Nanobody designs against a ketosteroid isomerase-like protein

The target is a ketosteroid isomerase-like protein from Pseudoteredinibacter, possibly a single domain of it.

Target sequence: MSAHDKEAIELVYKTLVKSLLKKDFTKARALYVEQGAYVKPDGELTQNDDELHSELERFSTIIANMNLLKRSIHIVDDTALVVVAWHWADDPSDTPEPQRAIDVLRKSACGEWQFIIDNPMGL

Starting nanobody, numbered sequentially like the target: QVQLQESGGGLVQAGGSLRLSCVASGRIDSKFRTVWFRQAPGKERKFVAAIWGKITYYAESVKGRFTISRDNAKNTVHLQMNSLKPEDTAVYYCHSRRNSLGLSYWGKGTQVTVSS

Predicted complex (target, then binder):
Amino acid sequence: MSAHDKEAIELVYKTLVKSLLKKDFTKARALYVEQGAYVKPDGELTQNDDELHSELERFSTIIANMNLLKRSIHIVDDTALVVVAWHWADDPSDTPEPQRAIDVLRKSACGEWQFIIDNPMGL
Amino acid sequence: QVQLQESGGGLVQAGGSLRLSCVASGRIDSKFRTVWFRQAPGKERKFVAAIWGKITYYAESVKGRFTISRDNAKNTVHLQMNSLKPEDTAVYYCHSRRNSLGLSYWGKGTQVTVSS
């Protein structure tokens, strides 16, 4: 696992947050592989690009209320498992048992990291 | 231990309204994902609505008719069901969990029957 890969993955997350705050869904969508999916609040995966777009729109309405605590990045070859501990903004900063995102990213042939499964609710 | 109790079910004519409540014996606040499911006789349990922090989410079949809400002071989650249809007839269950790794809590269900 290289420091370069961890930094690249951190940049993907930073870019996602920035894109969602600006409602730039073209840029946000580019962070996902062609068959990339999002775990919806009902626990099911998105089945197509229209559903993924709808979930990115929803994500944009809540992202400002998700306060990052820690991102743990685990890399084997071209696959990353990322666990993100976070709180809702209204929660006290010392709240035990934080919320968790559980995401899977893949490094492309050209060396870019992209989401395969985005799972911010950790369902 | 948290226990959940649903109430507010009953018999109502089509087009009518009911308000379901899911009351917890312990804390179920914004940190908990609380979900209403429903199960018609002989059918699989189906997702109806969820509330979790700032998220509210609805099955397509109830969007615009049902509203989920939370009263943190009373440890209660509500499901306001308007414009009820016979196909909404089911036992409604609430389920709550603090996060993806936390324990799941289920209520025993409340019957909703919508007559035509």

All structures and binding outcomes here are computed predictions, not assay results.

1. The first design makes four binder swaps: Ser30Asn, Arg33Tyr, Ile55Asn and Tyr57Phe. Ser30, Arg33 and Tyr57 hydrogen-bond to target Asp91, the Pro41 backbone and Glu55, respectively, while Ile55 rests against target Pro41, Ile62, Trp88 and Met121. Modeling suggests that the binder loses affinity, so the start remains the current lead. No reliable pose emerges, and no single swap can be blamed.

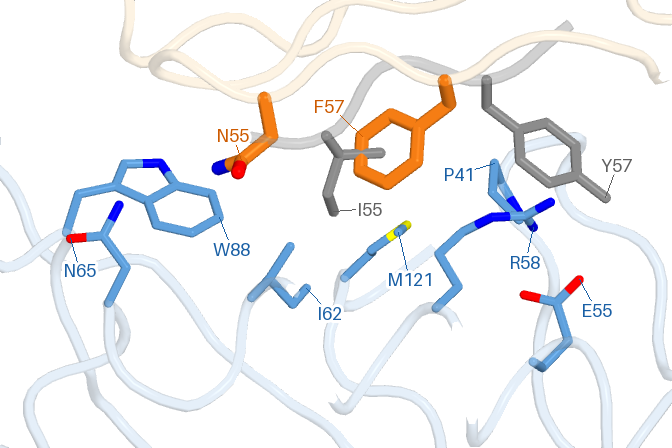
Tyr57Phe and Ile55Asn near target Pro41, Glu55 and Trp88, with old side chains gray, new ones orange and target residues blue. Here and below, any dashes link polar atoms that lie close in one sampled model; the description keeps to bonds found in a majority of the models.

2. Trp52Ser replaces a CDR2 ring that lies against target Gln99, Met121 and Leu123 and hydrogen-bonds to Gln99. The binder is now predicted to bind much less readily. Its placement becomes uncertain, probably because serine is too small to cover this largely nonpolar patch.

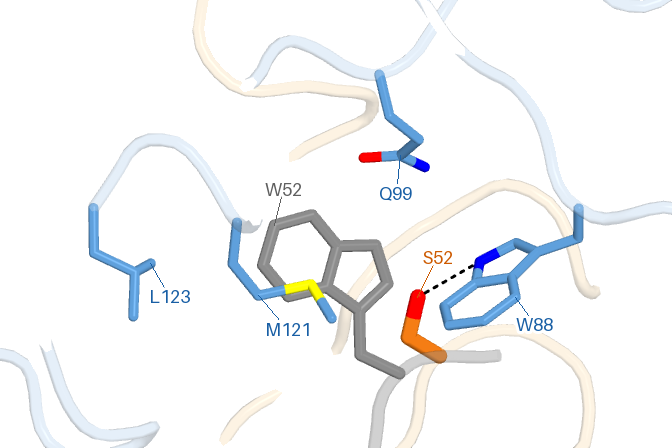
Trp52Ser with target Trp88, Gln99, Met121 and Leu123.

3. Gly53Ser, Tyr57Ser, Arg97Tyr and Arg98Tyr come together. Gly53 grazes target Trp88, Tyr57 meets target Pro41, Asp42, Glu55 and Arg58, Arg97 has no stable partner, and Arg98 forms a salt bridge with target Glu97. The set makes for a much worse predicted binder. No dependable pose results; losing the ring at 57 is one plausible cause.

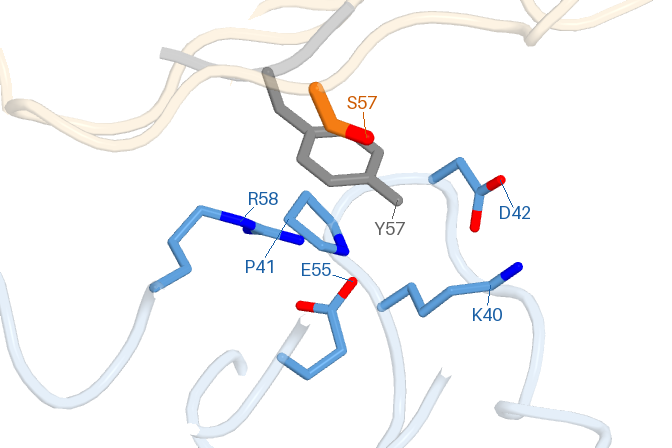
Tyr57Ser with target Pro41, Asp42, Glu55 and Arg58.

4. This design combines Asp29Thr, Arg33Leu and Tyr57Trp. Asp29 makes no lasting contact, Arg33 reaches target Leu123 and the Pro41 backbone, and Tyr57 hydrogen-bonds to target Glu55. Modeling suggests a large gain in affinity, and this becomes the current lead. Leu33 nestles against target Pro41, Met121 and Leu123. Trp57 keeps the Glu55 bond and adds Met121, while Thr29 stays free. Better nonpolar coverage around Pro41 and Met121 is the likely reason, though the swaps share the credit.

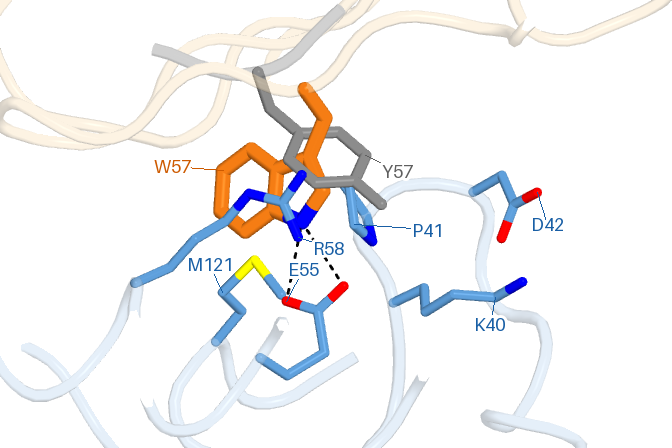
Tyr57Trp with target Pro41, Glu55, Arg58 and Met121.

5. Trp57Arg exchanges the ring that spans target Pro41, Arg58 and Met121 and bonds to Glu55. The binder is now expected to bind far less readily. No convincing pose remains. Arginine could in principle pair with Glu55, but it probably covers the surface poorly and brings positive charge near target Arg58.

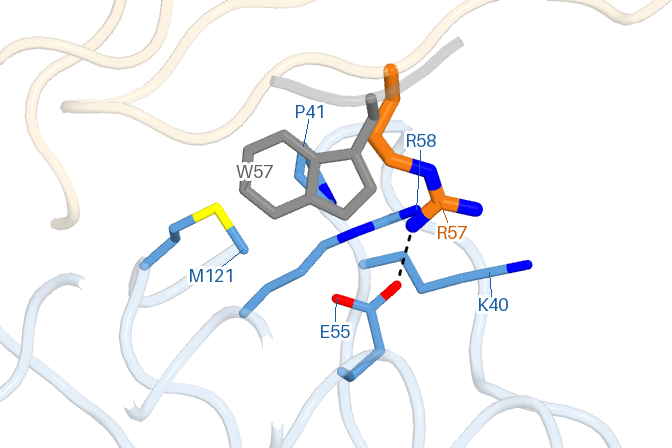
Trp57Arg with target Pro41, Glu55, Arg58 and Met121.

6. The swaps are Lys31Gly, Val35Ile, Ala50Val and Thr56Asn. Lys31 leans on target Trp88, Val35 and Ala50 border target Pro41, and the Thr56 backbone bonds to target Arg58. They make for a far worse modeled binder. Gly31 makes backbone bonds to target Asp91 and Gln99, but Asn56 only brushes Arg58, Leu33 leaves Pro41, and Trp57 loses Glu55 and Met121. The bulkier Val50, still against Pro41, may displace its neighbors.

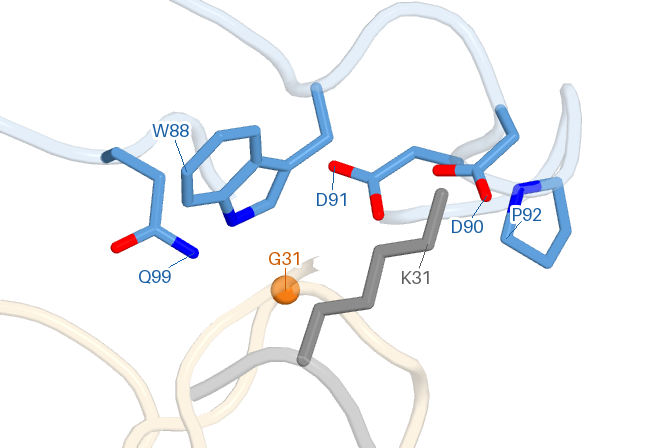
Lys31Gly with target Trp88, Asp91 and Gln99.

7. Next come Thr29Asp, Phe32Tyr, Trp57Phe and Gly102Leu. Of the old residues, only Trp57 steadily touches the target, at Pro41, Glu55, Arg58 and Met121. Modeling suggests a large loss of affinity. Phe57 keeps the packing but cannot hydrogen-bond to Glu55, which may explain part of the drop. The other new residues make no stable contact.

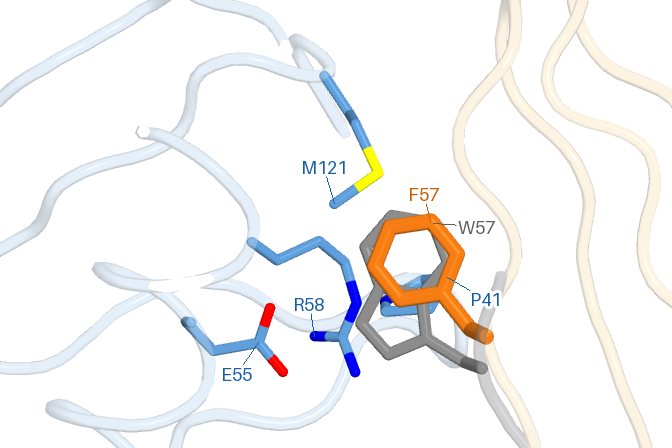
Trp57Phe with target Pro41, Glu55, Arg58 and Met121.

8. Arg98Asn alters the CDR3 residue that forms a salt bridge with target Glu97. The binder is now predicted to bind more readily, and the design becomes the current lead. Asn98 hydrogen-bonds to the backbone of target Pro98, and binder Ser100 settles against that proline. The shorter side chain may let CDR3 fit the target loop more closely.

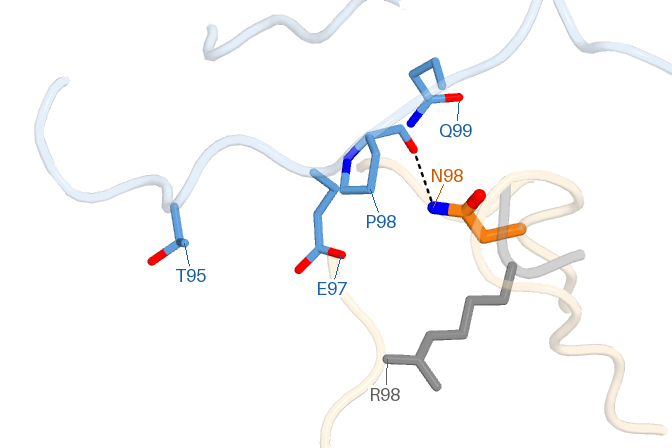
Arg98Asn with target Glu97, Pro98 and Gln99.

9. Phe32Ile changes a CDR1 residue that just skims target Glu97. The swap makes for an essentially unchanged predicted binder and is not kept. Ile32 rests on Glu97, while CDR3 trades some hydrogen bonds for others, apparently without net benefit.

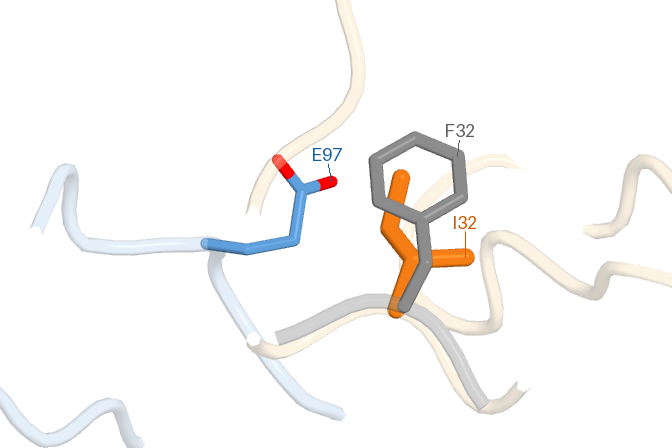
Phe32Ile beside target Glu97.

10. This design carries Gly53Asp, Ile55Glu, Thr56Asn and Ser100Val. Gly53 lies near target Trp88 and Asp90, Ile55 and Thr56 meet the helix bearing target Arg58, and Ser100 lines target Pro98, Gln99 and Arg100. Modeling suggests that affinity falls sharply. Asn56 and Val100 preserve their contacts, and Glu55 of the binder trades target Ile62 for a bond to Thr61. Asp53 sits close to target Asp90, so charge repulsion is a likely contributor.

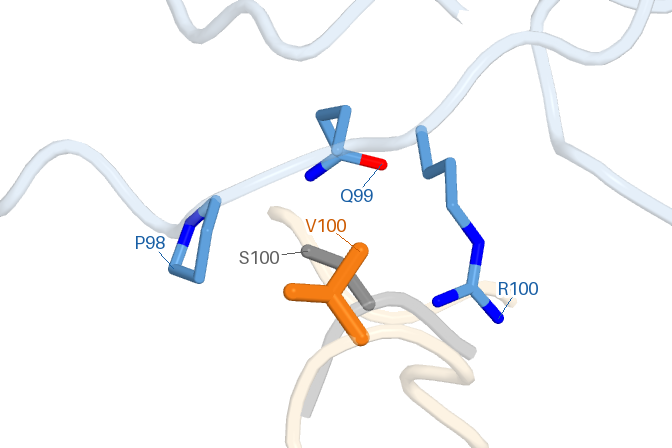
Ser100Val with target Pro98, Gln99 and Arg100.

11. Lys31Arg and Leu33Thr accompany Ser100Val. Lys31 touches target Trp88 and pairs with Asp94, Leu33 covers target Pro41, Met121 and Leu123, and Ser100 adjoins target Pro98. The binder is now expected to bind much less readily. Arg31 pairs with target Asp91 instead, Val100 loses Pro98, and Thr33 hardly reaches Pro41 and Met121. Thinner nonpolar packing plausibly outweighs the new polar contacts.

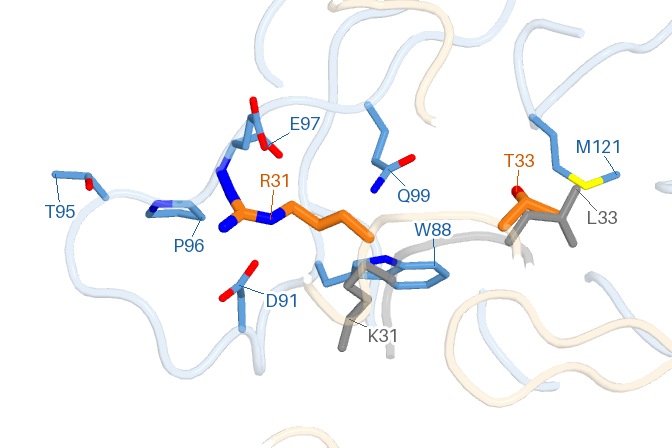
Lys31Arg and Leu33Thr with target Trp88, Asp91, Glu97 and Met121.

12. The swaps are Lys54Arg, Ile55Val, Ser100Ala and Leu101Thr. Lys54 grazes target Asp90, Ile55 contacts target Arg58 and Ile62, and Ser100 and Leu101 both touch target Pro98. Together they make for a better predicted binder, which becomes the current lead. Arg54 lies against Asp90, Val55 keeps only Arg58, and Thr101 comes free. Ala100 stays on Pro98 and bonds through its backbone to target Arg100, while binder Arg97 gains bonds to the backbone of target Met121 and Gly122. Smaller side chains may seat CDR3 better, but no swap is isolated.

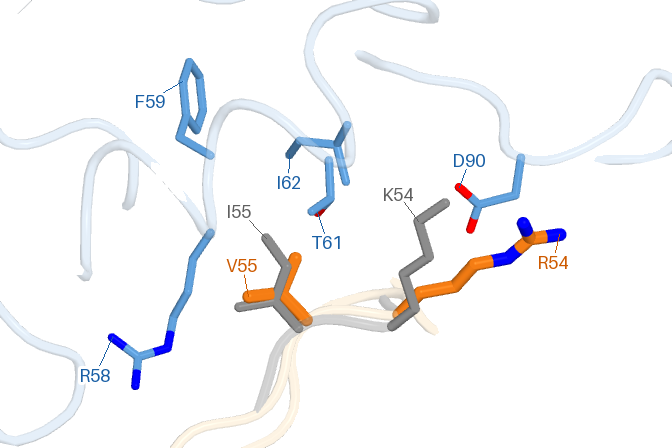
Ile55Val and Lys54Arg with target Arg58, Ile62 and Asp90.

13. Arg27Lys shortens a side chain that forms a salt bridge with target Glu97. Modeling suggests that the binder retains its affinity, and the current lead stands. Lys27 has no stable partner and nearby CDR1 contacts rearrange, so the bridge appears dispensable.

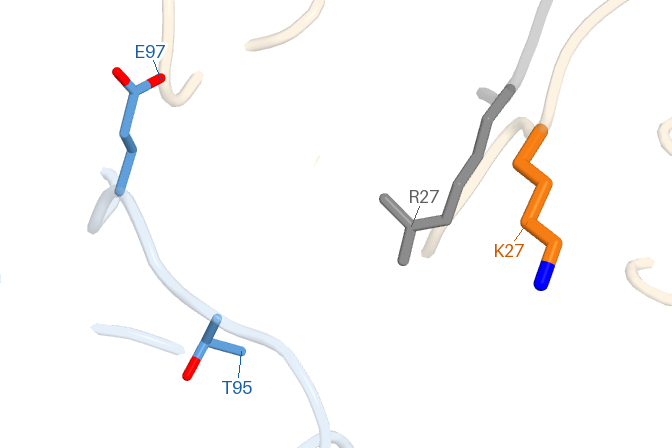
Arg27Lys with target Thr95 and Glu97.

14. Thr29Asn, Leu33Ile, Val55Phe and Thr56Gln go in together. Thr29 touches target Glu97, Leu33 spans target Pro41, Met121 and Leu123, and Val55 and Thr56 meet target Arg58. The binder is now predicted to bind less readily. Phe55 reaches target Thr61, Ile62 and Trp88, and Gln56 keeps the backbone bond, but Asn29 loses contact and Ile33 retains only Met121. Leucine's shape may matter as much as its hydrophobicity.

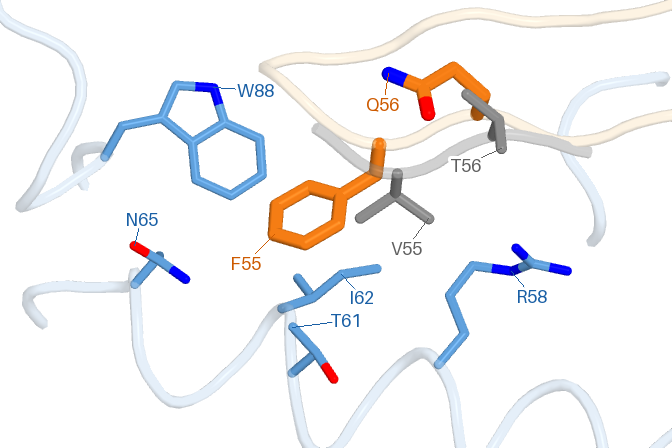
Val55Phe and Thr56Gln with target Arg58, Thr61, Ile62 and Trp88.

15. This design pairs Leu33Trp and Trp57Tyr with Arg97Tyr and Asn99Ser. Leu33 and Trp57 share target Pro41 and Met121, Arg97 bonds to the backbone of target Met121 and Gly122, and Asn99 bonds to target Gln99. The combination makes for a much worse modeled binder. Trp33 keeps leucine's partners, but Tyr57, Tyr97 and Ser99 all lose Met121, with Ser99 turning to target Arg100. A looser hold on the methionine is a possible cause.

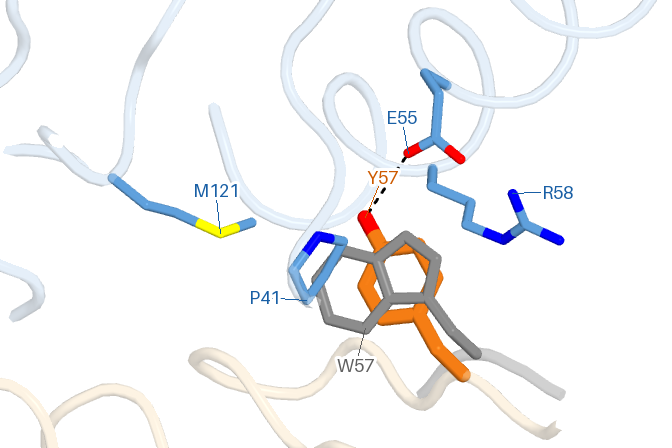
Trp57Tyr with target Pro41, Glu55, Arg58 and Met121.

16. Lys31Thr replaces a residue that touches target Trp88 and Glu97 and forms a salt bridge with Asp94. Modeling suggests about the same affinity, and the swap is not carried forward. Thr31 rests on target Gln99, while binder Ser30 picks up a backbone bond to Trp88. This salt bridge also seems optional.

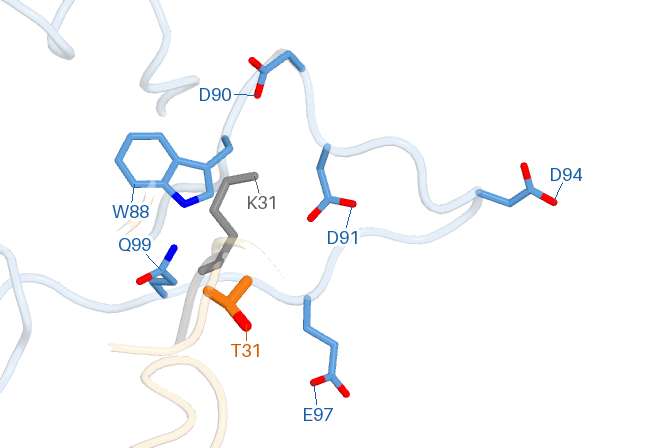
Lys31Thr with target Trp88, Asp94, Glu97 and Gln99.

17. Arg54Lys, Val55Ile and Ala100Ser restore earlier residues, alongside Trp57Phe. Arg54, Val55 and Ala100 touch target Asp90, Arg58 and Pro98, respectively, and Trp57 bonds to target Glu55. The binder is now expected to bind less readily. Lys54 forms a salt bridge with Asp90, Ile55 regains target Ile62, and Ser100 bonds to the target backbone, but Phe57 again lacks the Glu55 bond. Either that loss or the reversions could be responsible.

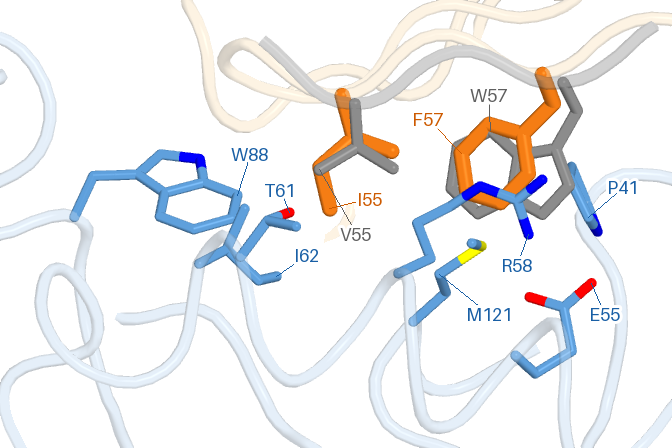
Trp57Phe and Val55Ile with target Glu55, Arg58, Ile62 and Met121.

18. The swaps are Arg27Asn, Phe32Tyr, Leu33Arg and Trp52Arg. Arg27 pairs with target Glu97, Phe32 is free, and Leu33 covers target Pro41, Met121 and Leu123. Trp52 sits among target Phe59, Ile62, Trp86, Trp88, Gln99 and Met121. They make for a far worse predicted binder. No trustworthy pose is found, probably because charged side chains suit these nonpolar sites poorly.

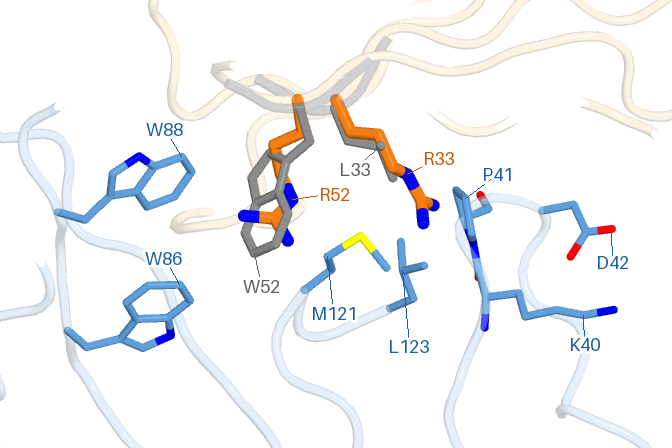
Trp52Arg and Leu33Arg, laid onto the current lead's pose, with target Pro41, Trp86, Trp88 and Met121.

19. This design combines Leu33Thr, Val35Tyr, Asn99Ser and Ala100Leu. Leu33 and, lightly, Val35 touch target Pro41, Asn99 meets target Gln99 and Met121, and Ala100 adjoins target Pro98. Modeling suggests a steep loss of affinity. Tyr35 bonds to the Pro41 backbone and Leu100 adds packing on target Arg100. However, Thr33 keeps only Met121, Ser99 loses it, and binder Ala50 leaves Pro41, so weakened nonpolar packing is again a likely factor.

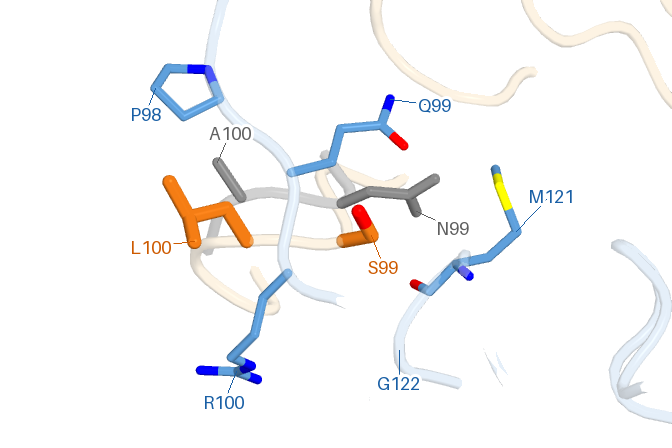
Asn99Ser and Ala100Leu with target Pro98, Gln99, Arg100 and Met121.

The best overall is design 12, which carries Asp29Thr, Arg33Leu, Lys54Arg, Ile55Val, Tyr57Trp, Arg98Asn, Ser100Ala and Leu101Thr. It is predicted to bind far better than the start, with a confidently modeled interface.

Final sequence: QVQLQESGGGLVQAGGSLRLSCVASGRITSKFLTVWFRQAPGKERKFVAAIWGRVTWYAESVKGRFTISRDNAKNTVHLQMNSLKPEDTAVYYCHSRNNATGLSYWGKGTQVTVSS

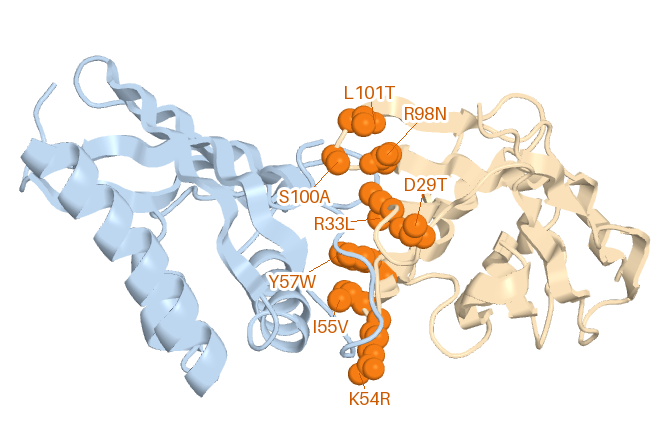
The final complex, with the target pale blue, the binder pale orange and side chains that differ from the start as orange spheres.

The predictions favor a binder that covers the target's nonpolar surface around Pro41, Trp88 and Met121. Binder Trp52 and Trp57 have the clearest support: one fills an aromatic-rich site, and the other combines broad packing with a hydrogen bond to target Glu55. Leucine looks best suited to position 33, although it is only tested alongside other swaps. In CDR3, the models prefer asparagine to arginine at 98, and the best design has Arg97 bonding to the target backbone, Asn99 bonding to target Gln99 and a small residue at 100. Binder positions 27, 31 and 32 tolerate some change, and salt bridges to target Asp94 and Glu97 appear to add little. The predictions disfavor serine at 52 and arginine at 57. Less certainly, they also disfavor threonine at 33, extra bulk at 35 or 50, and an acidic residue at 53 beside target Asp90.